Student: The target is a Mycobacteriales integrase family protein, possibly just one domain: MQHHELLPPRDPWLPRFEHWIEDKLDGLPTEVAQPARHFATWHHLRRIRQIADSGQDTQPAVRSAKQEITETVKFLSWLHEAHGRTIQTCTQHDVDQWIAAGPTTRHAIRTFLVVSKRTKLNTTVTLDPRYAQTCPALTQDQRIAWIGELVTTRSEALPYRVAGVLILLYAQPLKGIVRTRTADIADGDPMTIIFGRHPVDVPEPFAELVRELLHSRTNLRTSDDDNPWLFPGTHAGHHLHPDTIMHRLRHLGLSNLGARNSALDDLVVECPPPVVADALGYSHQVAFNHAEHSAGTWARYTGRRIR

The starting minibinder is: SIEKSIKRLKIEIAKIEKEIKELEDDDDDDGFNYKYYQIYKFVKKQLKQMLKIAEKELKKLKQ

Computed backbone of the complex, before any changes:
């Protein structure tokens, strides 16, 4: 068959991928091959067949799947050979050791670990996604859908819904969010919140959510009336830990960096961060933190402005 | 490029204005529709402010 004469009714990538899976797993110990085959078949191949059935190009999905399966086989082979363990007996130390001792391509095992948790092969190990360099921004459609979800439903506990909307509307970092004081909120028409030096308007659906949070603080902390934080922690006088918020939002499927990036758009890359911050009511810290994640242009502004 | 950002902002604002008009024309006075209407209006306001900033900066670069 000639390369440029492929017939349109069949996806050439899917049959090649099926053959590749069998070649990849050939000769491996059962303890390695079985979980890798299950991952390749029931997660990747099922999904790629759905893409093919919809008439879409499968090549990007096949390429990604090959990378994930290859790294999964490497990890499981190492686990078996070095420690005599299987995916079922794998420990968090095993995962941390594997990631720390090798190249960043080893992070491609993450999807396998997520699937292993979902299918109860191992519920005790986790690997955080690679962040800071590769987290794509939400589209505005996704951003609006997430704001609507957090404001209108009870998909999560109220403090975490409020925190998520602060990220989505105002690009606030979690460290800044947990340090929001009740005194920073003026419940007027409109409600305002101060982030850094500038008050920002709060739209009515979110204002209602903030009022609900302020009311529930009063009801829950009759013995800790002096707590100044919008997000009180479990200890008197303390605020909620940012990692707790991060984990709750991730469990819903909301990336903190993707939410922050969508709220600022790429405008902060194109304009001086202090100008954008002043005009939109963001703190300069928010604008500079976004600039540091967005690469080289921001390094120029960060060097001149922050120091 | 800032010209690319301006073009994208105009496209997103137009999409949001269409959604707002559809919500304004809806006969149902649904509480969920009203909350989404307010969210769309707020996001539109933010994007218009960003567009204004971007257009001002483009004008400065052309001088």
């Amino acid at each position: 068959m000639q390369h440029h004469e492929l017939l349109p009714p069949r996806d050439p990538w899917l049959p090649r991928f099926e053959h590749w899976i069998e070649d990849k797993l050939d000769g491996l110990p059962t303890e390695v091959a079985q979980p890798a085959r299950h991952f390749a078949t029931w997660h990747h191949l099922r999904r790629i067949r759905q893409i093919a059935d919809s008439g879409q190009d499968t090549q990007p999905a096949v390429r990604s799947a090959k990378q994930e399966i290859t790294e999964t086989v490497k990890f499981l082979s190492w686990l078996h050979e070095a420690h005599g363990r299987t995916i079922q007996t794998c420990t968090q130390h095993d995962v941390d050791q594997w990631i720390a001792a090798g190249p960043t391509t080893r992070h491609a095992i993450r999807t396998f670990l997520v699937v292993s948790k979902r299918t109860k092969l191992n519920t005790t190990v986790t690997l955080d996604p690679r962040y800071a360099q590769t987290c794509p921004a939400l589209t505005q459609d996704q951003r609006i859908a997430w704001i609507g979800e957090l404001v209108t439903t009870r998909s999560e506990a109220l403090p975490y819904r409020v925190a998520g909307v602060l990220i989505l509307l105002y690009a606030q970092p979690l460290k800044g969010i947990v340090r929001t004081r009740t005194a920073d909120i003026a419940d007027g028409d409109p409600m305002t919140i101060i982030f850094g030096r500038h008050p920002v308007d709060v739209p009515e659906p979110f204002a209602e959510l903030v009022r609900e949070l302020l009311h529930s603080r009063t009801n829950l902390r009759t013995s800790d009336d002096d707590n100044p934080w919008l997000f009180p922690g479990t200890h008197a006088g303390h605020h909620l830990h940012p990692d707790t918020i991060m984990h709750r939002l991730r469990h819903l499927g909301l990336s903190n960096l993707g939410a922050r990036n969508s709220a600022l758009d790429d405008l902060v890359v194109e304009c001086p961060p202090p100008v954008v911050a002043d005009a939109l009511g963001y703190s300069h810290q928010v604008a500079f933190n976004h600039a540091e994640h967005s690469a080289g242009t921001w390094a120029r502004y960060t060097g001149r402005r922050i120091r | 490029s800032i010209e690319k950002s301006i073009k994208r902002l105009k496209i997103e604002i137009a999409k949001i204005e269409k959604e707002i008009k559809e919500l304004e024309d809806d006969d149902d006075d649904d509480g969920f529709n009203y909350k989404y209407y307010q969210i769309y209006k707020f996001v539109k306001k933010q994007l218009k402010q960003m567009l204004k900033i971007a257009e001002k900066e483009l004008k400065k670069l052309k001088q």

Tutor: All structures here are computed, and outcomes reflect predicted interface scores, not measured affinities.

Student: The first mutant changes the binder's glutamate 12 to proline, valine 43 to phenylalanine, lysine 45 to glutamine and isoleucine 53 to leucine. What happens?

Tutor: Predicted binding is weaker. Phe43 reaches beyond the target's Ile144 to Arg143 and Ile147, but Gln45 trades a salt bridge with target Asp201 for a hydrogen bond. The binder shifts, Pro12 and Leu53 change partners, and its Arg8 and Lys15 lose their salt bridges. Proline may strain the first helix, though no edit is isolated.

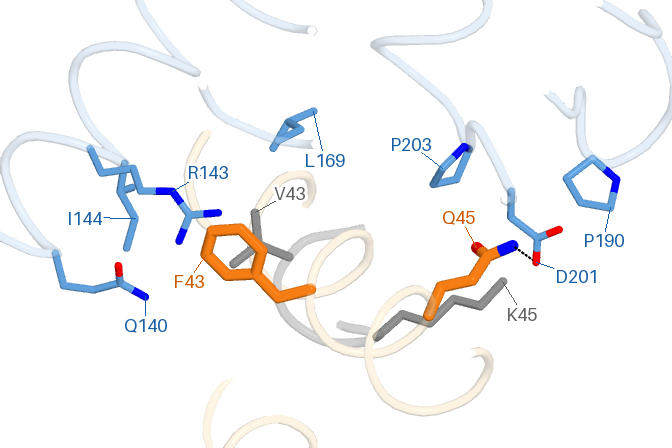
Valine 43 to phenylalanine and lysine 45 to glutamine near target Arg143, Ile144 and Asp201, with old side chains gray, new ones orange and target residues blue. These views use one predicted model apiece and draw its polar contacts as dashes; the text follows the consensus of the predictions, so the two can differ.

Student: What about glutamine 46 to arginine?

Tutor: That is a large predicted loss, with no reliable placement of the binder. Gln46, in its second helix, hydrogen-bonds to the target's Arg143 and Leu169 backbone. Arginine probably fits poorly, being longer and bringing positive charge beside Arg143.

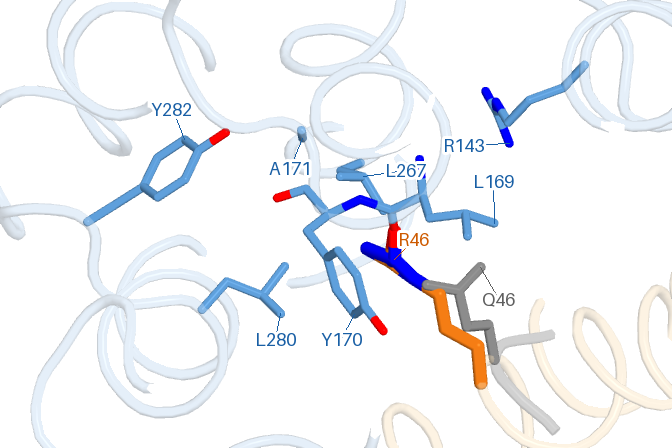
Glutamine 46 to arginine, with target Arg143 and Leu169.

Student: And arginine 8 to leucine with alanine 54 to serine?

Tutor: This mutant is inferior by the score. Leucine cannot keep Arg8's salt bridges to target Asp265 and Asp266, and Ser54 loses alanine's faint contact with target Leu267 and Cys271. The binder also shifts, and either edit could be responsible.

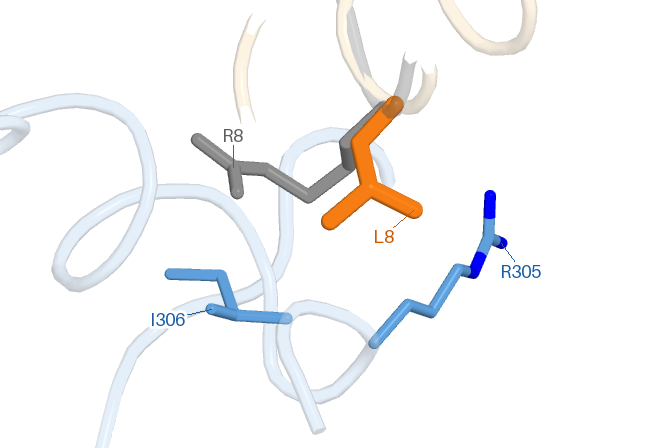
Arginine 8 to leucine near target Arg305 and Ile306, with the old binder overlaid on the new pose.

Student: How does valine 43 to isoleucine fare?

Tutor: Predicted binding is essentially unchanged. Both branched, nonpolar side chains rest against target Ile144, and the extra carbon finds no new partner. The starting design remains the parent sequence.

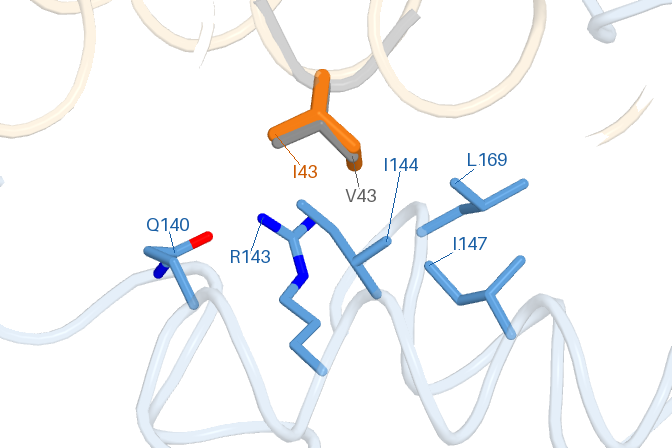
Valine 43 to isoleucine, with target Ile144 and Ile147.

Student: Phenylalanine 32 to tyrosine?

Tutor: The score stays about level. Phe32 lies against target Thr152, which tyrosine only grazes. Elsewhere, binder Arg8 adds packing against target Asp266, while binder Lys15 loses its salt bridge to target Asp141. The edit is not kept.

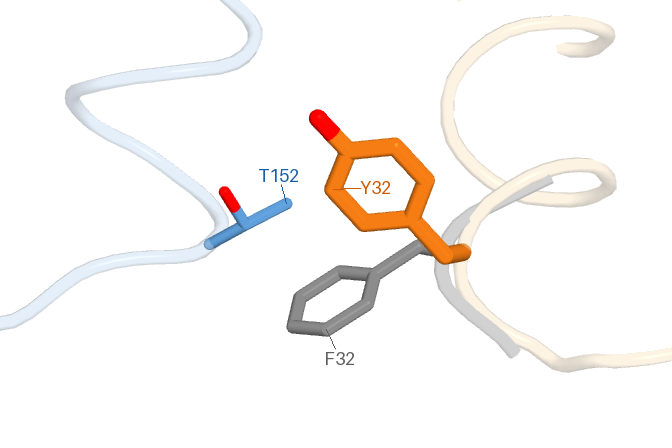
Phenylalanine 32 to tyrosine, with target Thr152.

Student: What of tyrosine 36 to glutamate, glutamine 38 to asparagine, phenylalanine 42 to leucine and glutamine 49 to threonine?

Tutor: Together they are expected to hurt badly, and the binder's position becomes uncertain. In the parent sequence, Tyr36 covers target Gly148, Gln38 meets target Pro205, and Phe42 sits among the target's Leu169, Tyr170 and Pro203. Gln49 merely brushes target Leu280. Removing both aromatic rings plausibly sacrifices much nonpolar contact, but the edits cannot be separated.

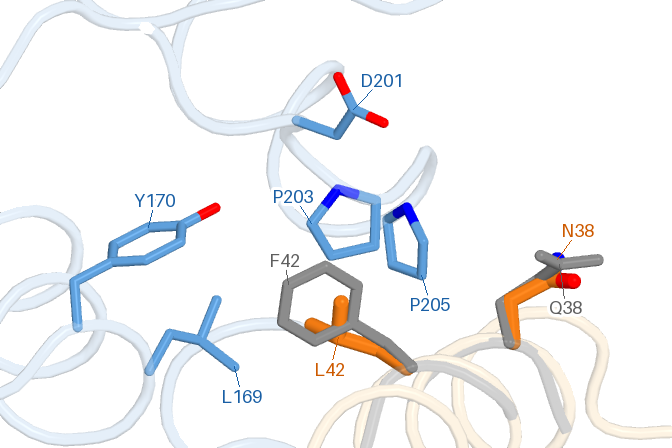
Phenylalanine 42 to leucine and glutamine 38 to asparagine, overlaid on the earlier pose near target Leu169, Tyr170, Pro203 and Pro205.

Student: Suppose tyrosine 36 goes to tryptophan.

Tutor: Predicted binding is stronger, and this becomes the parent sequence. Tyrosine touches target Gly148, whereas tryptophan also spans Ile144 and Ala145. Glycine and alanine leave room on a helix surface, which likely suits the broader ring. The binder shifts, bringing its Ile39 against target Val151, and both Ile39 and Phe42 against target Phe206, although salt bridges to target Asp265 and Asp201 disappear.

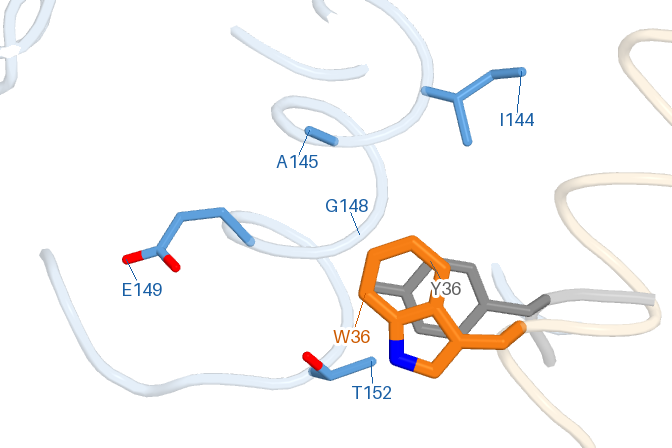
Tyrosine 36 to tryptophan, with target Ile144, Ala145 and Gly148.

Student: What does tyrosine 40 to leucine do?

Tutor: Predicted binding is much weaker. Leucine still meets target Ile144, so its own contact explains little. However, binder Ile39 and Phe42 lose their new contacts with target Val151 and Phe206, despite a salt bridge forming between binder Lys35 and target Glu208. The tyrosine ring may help seat the second helix.

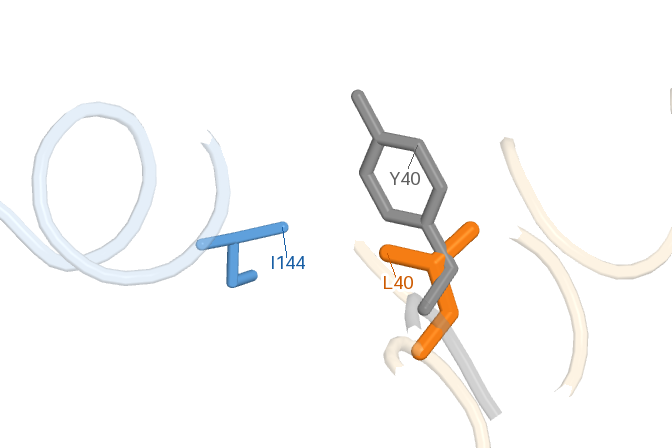
Tyrosine 40 to leucine, with target Ile144.

Student: And glutamine 38 to methionine, glutamine 46 to glycine, glutamine 49 to asparagine and glutamate 57 to lysine?

Tutor: The predicted loss is large, and no dependable pose emerges. Glycine cannot make Gln46's side-chain hydrogen bonds and tends to loosen helices, making it a suspect. Yet the edits at 38 and 57 also alter residues touching target Pro205 and Cys271, so the cause is unresolved.

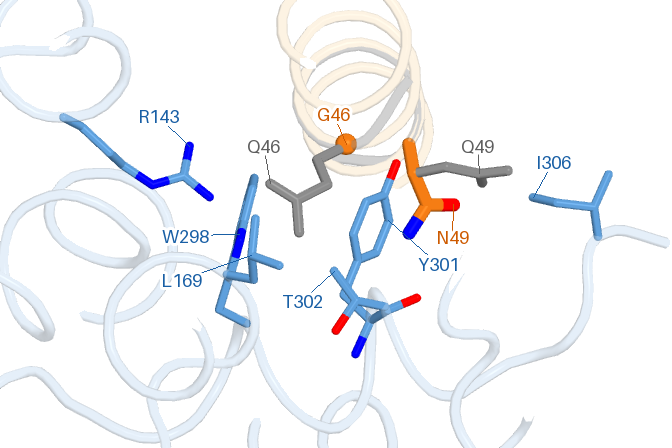
Glutamine 46 to glycine and glutamine 49 to asparagine, overlaid on the earlier pose with target Arg143, Leu169 and Tyr301.

Student: How about glutamate 12 to aspartate, leucine 47 to tyrosine, alanine 54 to arginine and glutamate 57 to isoleucine?

Tutor: By the score, this mutant is far inferior. Tyr47 adds a hydrogen bond to target Gln140, and Arg54 forms a salt bridge with target Glu270. But the shorter Asp12 scarcely reaches Gln140, Ile57 loses target Cys271, and the shifted binder's Ser1 and Ile2 give up backbone hydrogen bonds to Glu270. New polar contacts do not guarantee a better prediction.

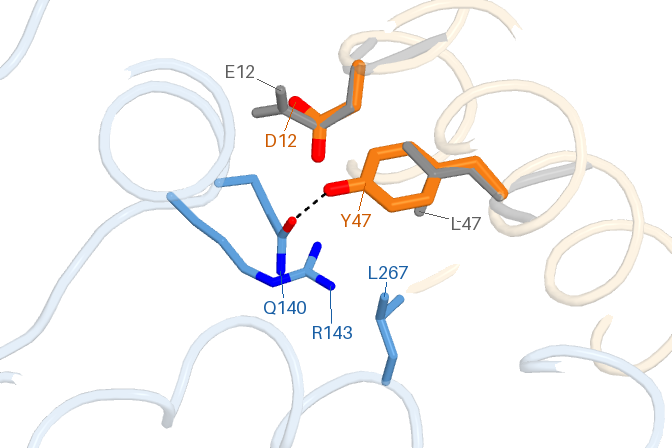
Leucine 47 to tyrosine and glutamate 12 to aspartate near target Gln140, with the old binder overlaid on the new pose.

Student: What comes of phenylalanine 32 to tyrosine, glutamine 38 to leucine, isoleucine 53 to valine and alanine 54 to valine?

Tutor: They bring a predicted gain and are all carried forward. Leu38 adds target Glu204 to the Pro205 contact. Val53 meets target Asp278 and Ala279, where isoleucine had no lasting partner in the parent sequence, and Val54 reaches target Cys271. Tyr32 only skims target Thr152. As the binder shifts, its Ser5 and Arg8 hydrogen-bond to the target backbone, while Ser1 and Ile2 release target Glu270. Better nonpolar fit may contribute, but the credit belongs to the set.

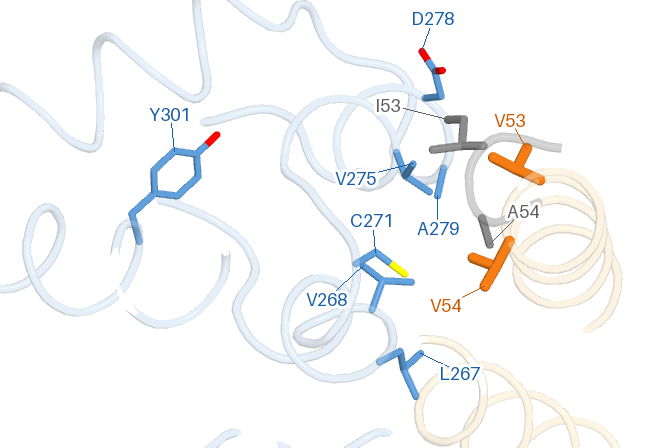
Isoleucine 53 to valine and alanine 54 to valine, with target Cys271, Asp278 and Ala279.

Student: Aspartate 26 to glutamate?

Tutor: It makes no appreciable predicted difference and is dropped. Neither acidic residue in this binder loop holds a contact with the target. Binder Tyr32 settles against target Thr152 and binder Met50 gains target Val268, without evident benefit.

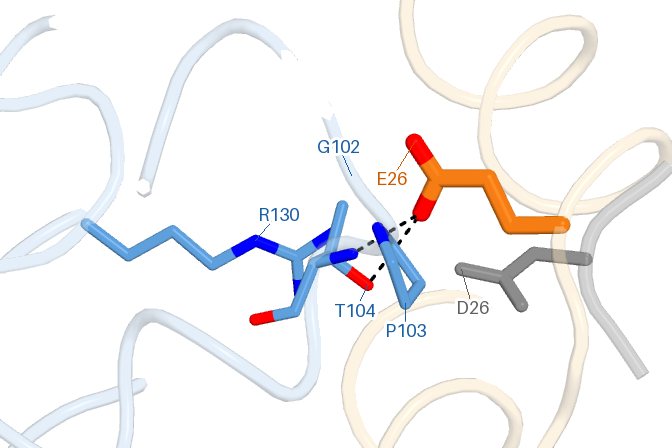
Aspartate 26 to glutamate near target Thr104 and Arg130, with the old binder overlaid on the new pose.

Student: And aspartate 26 to serine with leucine 47 to methionine?

Tutor: The pair is expected to help and joins the parent sequence. Leu47 touches target Leu267, while the longer, flexible methionine spans both Leu267 and Gln140. Ser26 stays clear of the target but removes a charge from an acidic loop, so either edit could matter. The same Tyr32 and Met50 contacts appear as in the previous mutant, so they are unlikely to explain the gain alone.

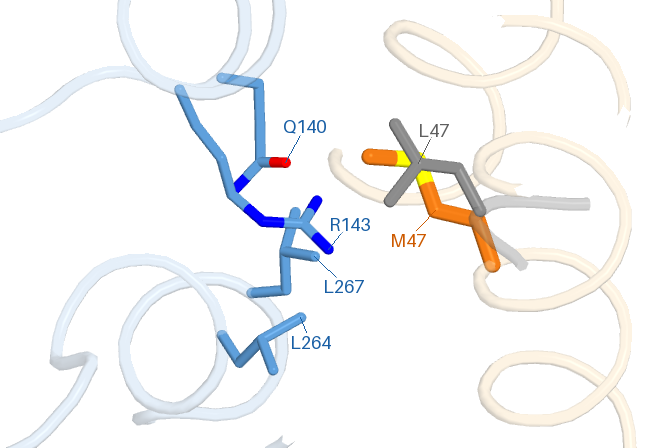
Leucine 47 to methionine, with target Gln140 and Leu267.

Student: What about glutamine 46 to glutamate with methionine 50 to valine?

Tutor: Predicted binding weakens, so the parent sequence stands. Glu46 forms a salt bridge with target Arg143 but loses the hydrogen bond to the target's Leu169 backbone, perhaps because it lacks glutamine's amide donor. Met50 lies among target Leu267, Val268, Ala279 and Leu280, whereas the shorter valine retains only Leu280. Either loss might outweigh the salt bridge.

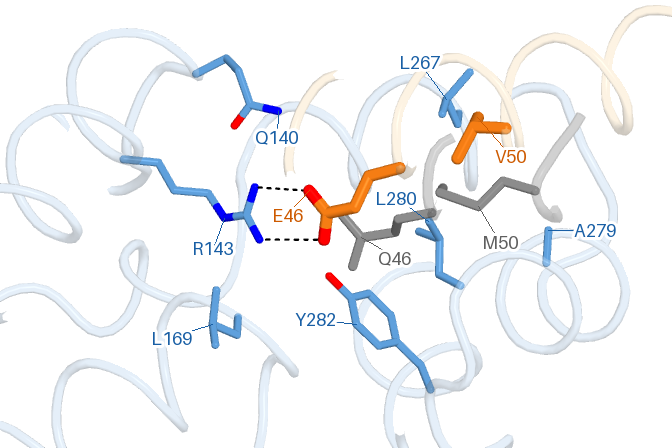
Methionine 50 to valine and glutamine 46 to glutamate, with target Arg143, Leu169, Leu267 and Leu280.

Student: Which design is best overall?

Tutor: The one carrying Ser26, Tyr32, Trp36, Leu38, Met47, Val53 and Val54. It is far superior to the start by the score, with a confidently modelled interface: SIEKSIKRLKIEIAKIEKEIKELEDSDDDDGYNYKWYLIYKFVKKQMKQMLKVVEKELKKLKQ

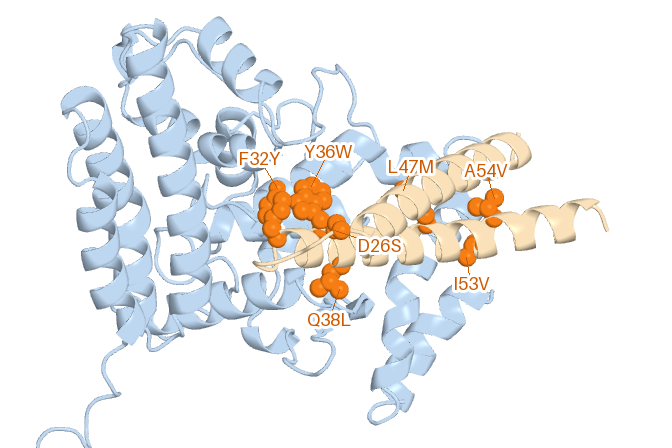
The final complex, with the target pale blue, the binder pale orange and side chains that differ from the start as orange spheres.

Student: So what does this target want from a binder?

Tutor: The predictions favor a largely nonpolar face on the binder's second helix. The clearest evidence supports tryptophan at 36, over target Ile144, Ala145 and Gly148, and tyrosine at 40, beside Ile144. Binder Ile39 and Phe42 cover the patch around target Phe206, and position 43 accepts valine or isoleucine. Within that face, position 46 favors glutamine, whose neutral amide bonds to both Arg143 and the Leu169 backbone of the target.

Evidence from combined edits also favors leucine at 38, flexible methionines at 47 and 50 around target Leu267, and compact valines at 53 and 54. The first helix adds salt bridges, from Arg8 to target Glu270 and Lys15 to target Asp141.

The predictions argue against arginine at 46 and leucine at 40. Less certainly, they discourage proline in the first helix, shrinking Phe42 or Met50, and giving up existing contacts for a new salt bridge.